Interviewer: What surface of the target does the binder cover?

Designer: The target is a bacterial transcriptional regulator of the ArsR family. The binder, an antibody Fv, covers two helical stretches and the loops next to them, where small and hydrophobic side chains lie among polar and charged ones. All structures and binding changes here come from computer prediction, not measurement.

Interviewer: The target sequence is: METQDAVPALAALAQSTRLNAFRALVQAGPDGMAQGELARCLDVQPATLSFHLQQLEQAGLVHGRRQSRHIYYAADYEGMRRLLAFLTEDCCGGRPEICGDLANHAAECAADDGDGSS

The starting design, with its heavy chain (HC) and light chain (LC) each numbered sequentially, is: VH: QVQLQQSGAELVKPGASVKLSCKASGYLSTLDLINWVRQRPEQGLEWIGWIRLQSGNTQYNEKFKGKATLTTDTSSSTAYMQLSRLTSEDSAVYFCARQYLLSPFDYWGQGTLVTVSA VL: DIVMTQSPATLSVTPGDRVSLSCRASQSISSNLHWYQQKSHESPRLLIKYASRLESGIPSRFSGSGSGSDFTLSINSVEPEDVGVYYCQNNRHMTATFGAGTKLELK

Predicted structure:
């Protein structure tokens, strides 16, 4: 991942509804949530949420799938892992203790949550 | 930090109604939910429902529909639960608990004892 | 509806014992499983979130494991202050379901 890839991903998260949507989908796990359920969780109109989810999906941070008459969204753990790895690459001038468990914590969460998707 | 302060104990007669309160203070989010939980003597925890402090949106456990009614006063950050048509089976401690998005219940009130006595 | 089954109902222990408490979901809930401790005449307290993540301020002798439908809360060296009832909870789909609890008592 390069800077030109990371900037759109960070920009996609730099909005309160999109950030909360992403955090809720991480909490929901690899099965994700139906879009209607997520809209209730975030207290937003479904159409507004749909627009925000498209921005997150275009940035590789979530992925949607149709299941029955519902659209489900889940966090894209590979996308999240790539972004976090980029941000922490060559951590702190060769002093990995400054970054601590941050990169390991993110990788651990992504592995647990990503078991059932892609 | 978040603190939840519940109203005092209630002694009521069968057939009456009671309104319990849960005042939230500290660092609150517009997405915070207040969950209500019943614990009858020597029994486990039963989820009643939640209400979103900011908007008043609710979700109920089907078992408690018609028994419990959740409301809010956003100006005082207070959630209310009215219990109607009380019977001895409603004698219990009632807790409120905070939830952010899909998180577990990280902050709990001290509980309110309701005693329904003929 | 998801049913949460805890076992054993009661566990009598001696300080220093290693103990495990079981929680089983009637269907897969991934890692959407949380553990609470309730001491006598107190409110429940969050111990472990998302099956294995220790809540801030909780002693490291507590740990959690499992995913899917079978979960375990472990205490590697029980202390007298650990007496109480332990509840597992699933809050998937913006609801909440508690197990019946496991009572931990000193022998």

How do they meet?

Designer: In HC CDR-H3, Y100 hydrogen-bonds to target N20 and R23, L101 rests against target R23 and C41, and L102 lies across target Q27, A28, M33 and C41. HC L31 touches target N20 and L42, while HC R52, S55 and N57 gather around target D43. The LC reaches target Q27, D31, E37 and C41.

Interviewer: What happens with HC N57→P?

Designer: Predicted binding stays about level. Proline cannot keep this CDR-H2 asparagine's hydrogen bond to target D43 and only grazes it. Meanwhile LC N32 gains a bond to the backbone of target Q27. The lost bond may be dispensable or compensated, and the starting design remains the running best.

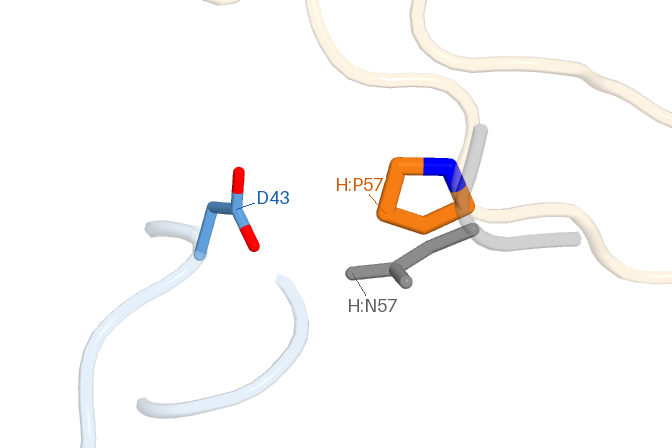
HC N57→P beside target D43, with the old side chain gray, the new one orange and target residues blue. Each close-up shows one of several predicted models, with close polar atoms joined by dashes; the text goes by what most predictions agree on, which may be fewer bonds.

Interviewer: And HC Y100→F?

Designer: That swap is predicted to boost binding. Without the hydroxyl, the hydrogen bonds to target N20 and R23 disappear. The ring instead packs against target R23, its backbone bonds to target Q27, and HC L101 gains contact with target N20. Removing a polar group may let the loop settle more snugly on the helix. This becomes the running best.

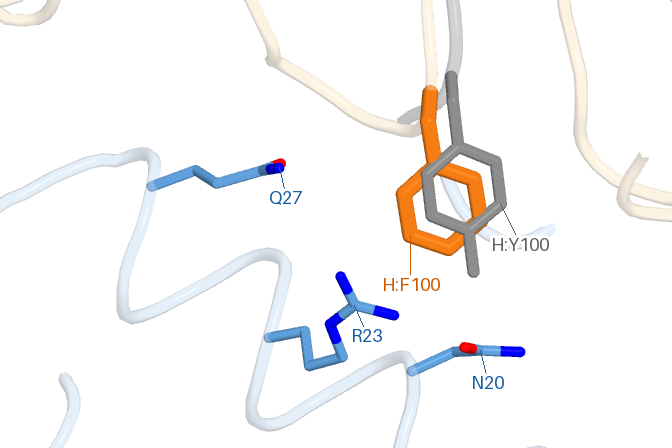
HC Y100→F with target N20, R23 and Q27.

Interviewer: How does HC L101→G + LC Y50→K fare?

Designer: The pair is predicted to diminish binding sharply. In the running best, HC L101 fits against target N20, R23, A24 and C41, and LC Y50, in CDR-L2, leans on target Q27. The new complex has no reliable arrangement to read contacts from. Losing the leucine's bulk or trading a ring for a flexible, charged chain could each be responsible.

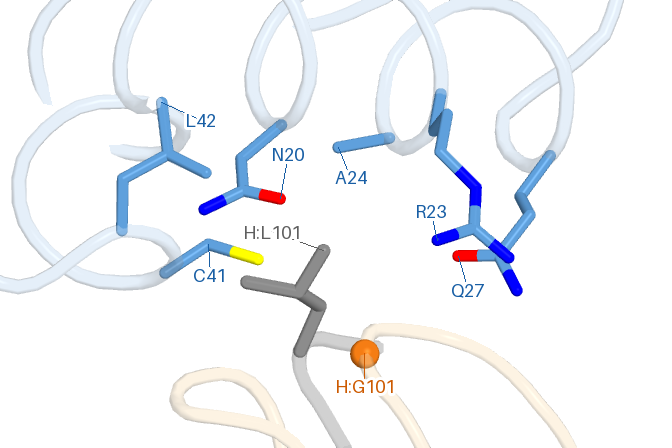
HC L101→G with target N20, R23, A24, Q27, C41 and L42.

Interviewer: What about HC L101→P + LC Y50→W?

Designer: This design is predicted to diminish binding greatly. Tryptophan still lies against target Q27, but proline keeps only target C41 among the leucine's partners. HC F100 and L102 both lose their backbone bonds to target Q27, and HC L102 leaves target A28. Proline's constrained backbone may distort CDR-H3, though the larger LC ring could also contribute.

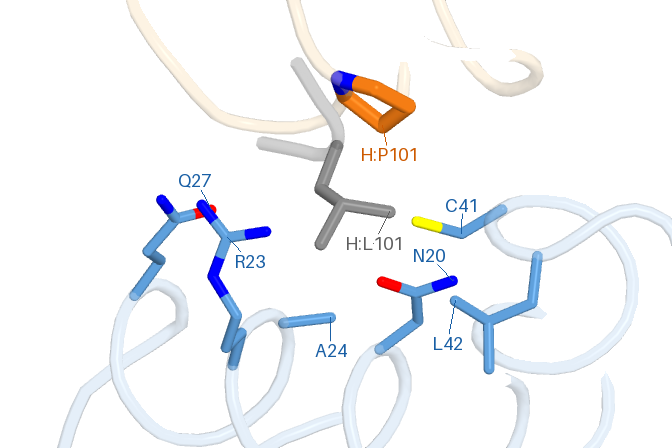
HC L101→P with target N20, R23, A24, Q27, C41 and L42.

Interviewer: What does HC S103→G do?

Designer: It leaves predicted binding essentially unchanged. Serine and glycine alike only brush target Q27, so this CDR-H3 side chain seems to contribute little. LC Y50 picks up a hydrogen bond to target Q27 without evident benefit, and the serine stays.

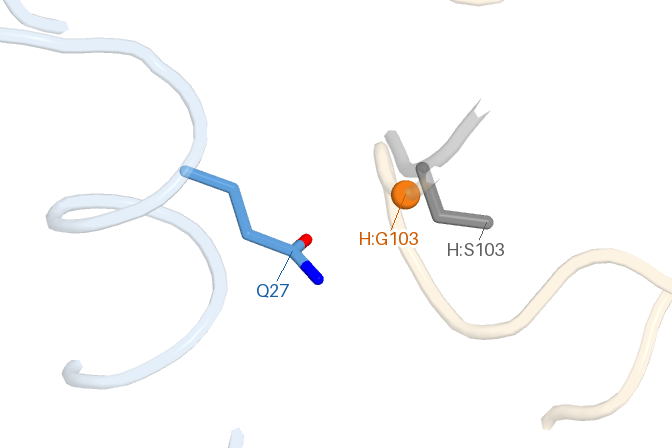
HC S103→G beside target Q27.

Interviewer: How about HC L31→Q + HC L102→G?

Designer: Together they are predicted to diminish binding severely. Glutamine, in CDR-H1, keeps target N20 but loses target L42. Glycine retains the backbone bond to target Q27 but none of the packing on target Q27, A28, M33 and C41. Elsewhere, HC R52 loses its salt bridge to target D43, HC N57 merely touches that residue, and HC L101 leaves target N20. Stripping hydrophobic contact from both positions plausibly loosens the whole interface.

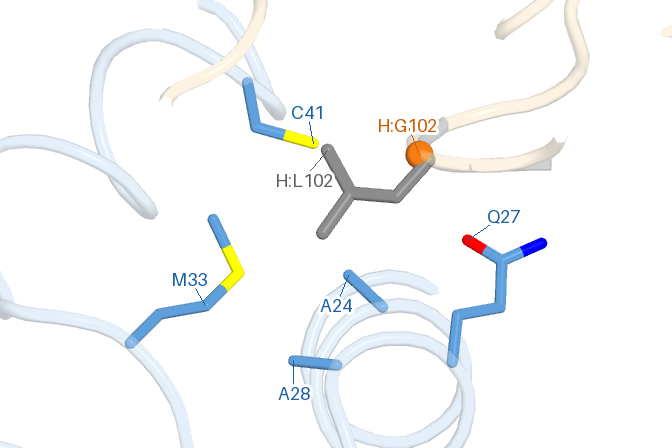
HC L102→G with target A24, Q27, A28, M33 and C41.

Interviewer: And HC L102→H + LC H93→Y?

Designer: That design is predicted to diminish binding. Histidine preserves most of the leucine's contacts but misses target C41. In CDR-L3, tyrosine keeps the backbone bond to target E37 while losing the side-chain bond. Either loss could matter, and this pair cannot separate them.

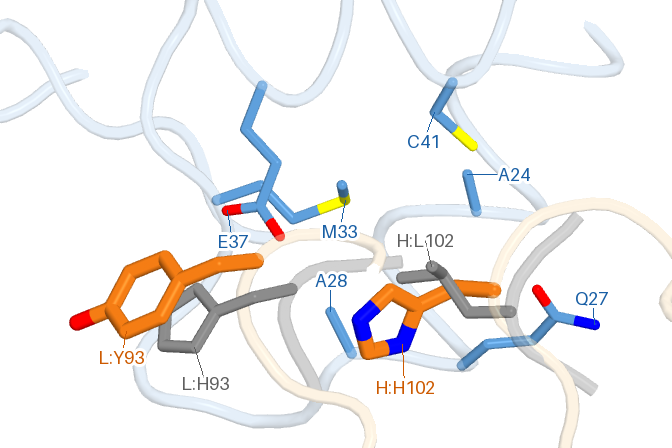
HC L102→H + LC H93→Y with target A24, Q27, A28, M33, E37 and C41.

Interviewer: What about HC L102→N alone?

Designer: On its own, it is predicted to diminish binding. Asparagine stays on target Q27, touches target A24 and bonds to that alanine's backbone, but abandons target A28, M33 and C41. HC F100 also loses its bond to target Q27, and HC Q59 its bond to target R40. Asparagine is close to leucine in size, which suggests this patch prefers a nonpolar partner even when a hydrogen bond is available.

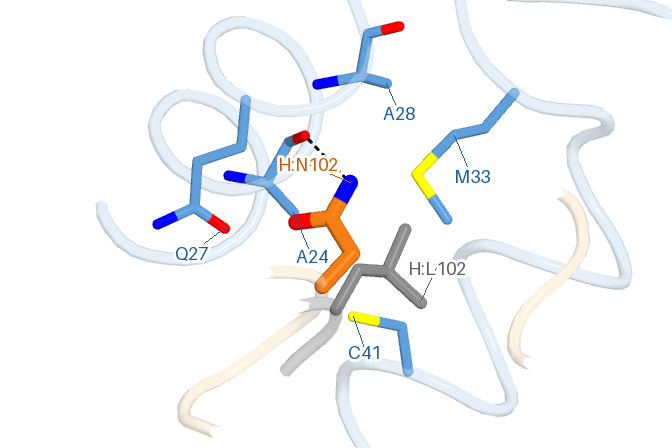
HC L102→N with target A24, Q27, A28, M33 and C41.

Interviewer: How does HC L101→F + HC L102→F turn out?

Designer: It is predicted to diminish binding drastically. The leucines together span the target from N20 to C41, whereas the phenylalanines yield no dependable placement. Hydrophobicity alone appears insufficient: rigid rings may not fit where smaller, branched side chains do, though either swap could dominate.

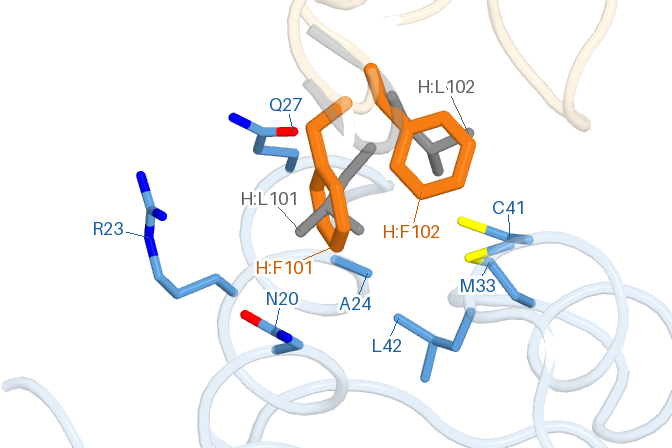
HC L101→F + HC L102→F with target N20, R23, A24, Q27, M33, C41 and L42.

Interviewer: What comes of HC S55→G + HC L102→K?

Designer: The combination is predicted to diminish binding by a wide margin. No trustworthy complex emerges, so the new contacts are unknown. HC S55 hardly reaches target D43 in the running best, which makes a charge beside target A28, M33 and C41 the likelier cause. Still, glycine could also loosen CDR-H2.

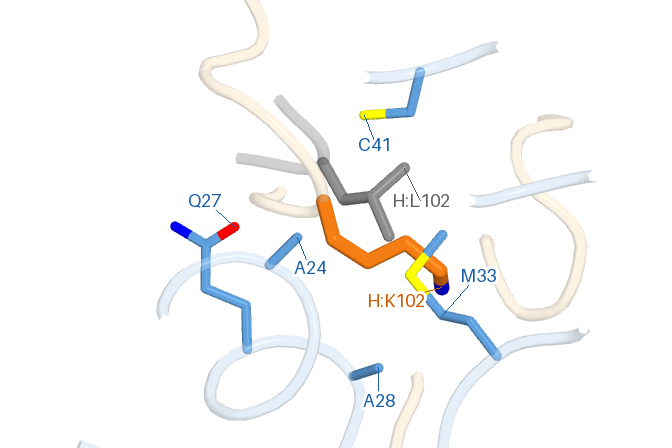
HC L102→K with target A24, Q27, A28, M33 and C41.

Interviewer: And HC L31→F?

Designer: Predicted binding holds roughly steady. Phenylalanine sits against target N20 and L42 just as leucine does. There seems to be room for a ring, but bulk alone earns nothing, so the running best still carries only HC Y100→F.

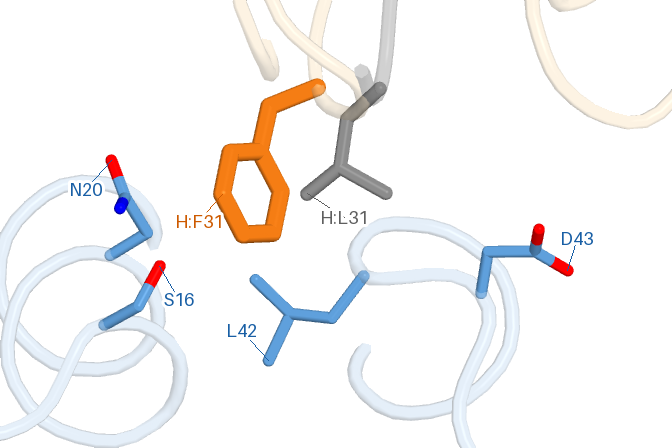
HC L31→F with target S16, N20, L42 and D43.

Interviewer: What about HC L31→Y + LC R53→I?

Designer: This pair is predicted to boost binding and becomes the running best. Tyrosine keeps the packing on target N20 and L42 and adds a hydrogen bond to target S16. Since phenylalanine makes no difference, the hydroxyl is a plausible contributor. LC position 53, in CDR-L2, has no lasting target contact before or after, but removing its charge could help indirectly.

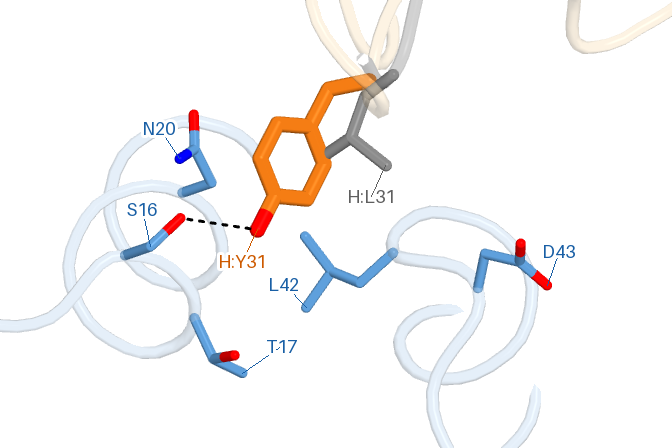
HC L31→Y with target S16, T17, N20, L42 and D43.

Interviewer: How does HC L33→D + LC S31→T do?

Designer: It is predicted to boost binding, and both swaps join the running best. HC position 33 makes no consistent target contact either way, while the threonine, in CDR-L1, newly skims target G29 and P30. HC Y31 trades its bond to target S16 for one to the backbone of target L42, and LC S30 gains a bond to target D31. HC R52 loses its bond to the backbone of target R40, and HC L101 leaves target C41. The binder may sit a little differently, but these contacts don't clearly explain the gain.

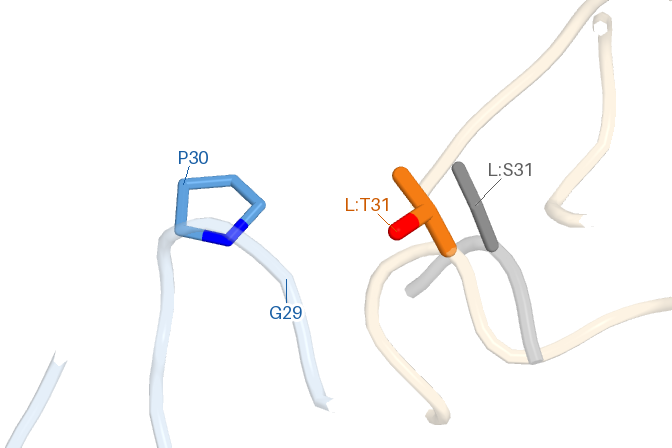
LC S31→T beside target G29 and P30.

Interviewer: And HC N57→R + HC L101→Y?

Designer: Those swaps are predicted to diminish binding steeply. Before them, the asparagine bonds to target D43 and the leucine packs against target N20, R23 and A24. Afterwards, no credible arrangement is found. Arginine might seem suited to an aspartate, but its length or the tyrosine's bulk could crowd the interface.

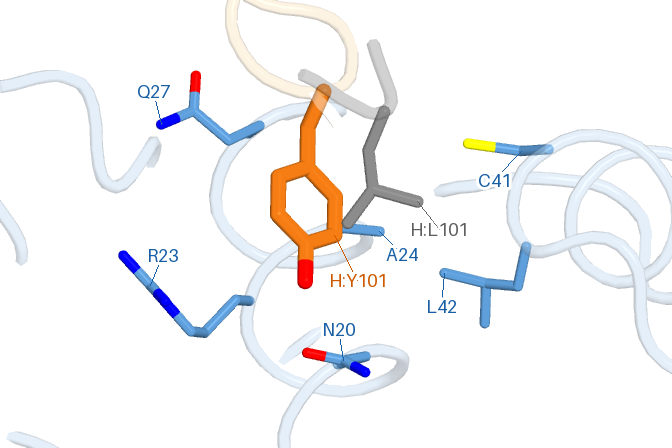
HC L101→Y with target N20, R23, A24, Q27, C41 and L42.

Interviewer: Which design is best overall?

Designer: The one carrying HC L31→Y + HC L33→D + HC Y100→F + LC S31→T + LC R53→I. Relative to the start, it is predicted to boost binding greatly, with a confidently modelled interface. Its sequence is: VH: QVQLQQSGAELVKPGASVKLSCKASGYLSTYDDINWVRQRPEQGLEWIGWIRLQSGNTQYNEKFKGKATLTTDTSSSTAYMQLSRLTSEDSAVYFCARQFLLSPFDYWGQGTLVTVSA VL: DIVMTQSPATLSVTPGDRVSLSCRASQSISTNLHWYQQKSHESPRLLIKYASILESGIPSRFSGSGSGSDFTLSINSVEPEDVGVYYCQNNRHMTATFGAGTKLELK

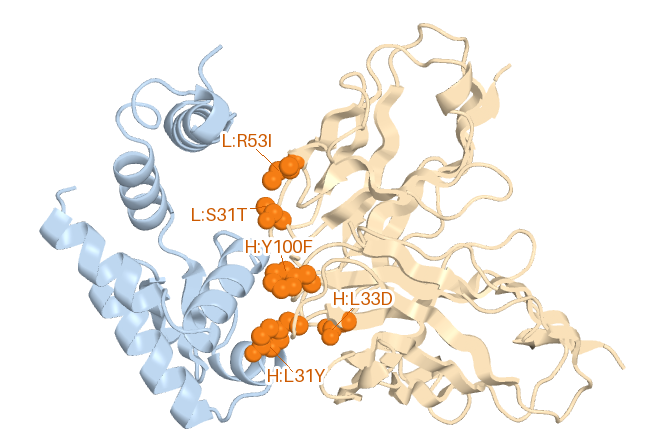
The whole final complex, with the target pale blue, the binder pale orange and side chains that differ from the start as orange spheres.

Interviewer: So what does this target want from a binder?

Designer: The predictions favor a nonpolar CDR-H3 tip: phenylalanine at HC 100, leucine at HC 101 against target N20, R23 and A24, and leucine at HC 102 against target A24, Q27, M33 and C41. The backbones of HC F100 and L102 bond to target Q27.

Around that core, they favor tyrosine at HC 31 beside target N20 and L42, although its benefit appears only alongside another swap. The best design also keeps HC R52 paired with target D43, LC Y50 against target Q27, LC H93 bonded to target E37 and LC M94 against target E37, R40 and C41. HC 57 tolerates proline, and HC 103 glycine.

The predictions argue against replacing either CDR-H3 leucine. Every design that does so fares worse, though only HC L102→N is tested alone. Avoid giving up their close nonpolar fit for a hydrogen bond, a charge or extra bulk.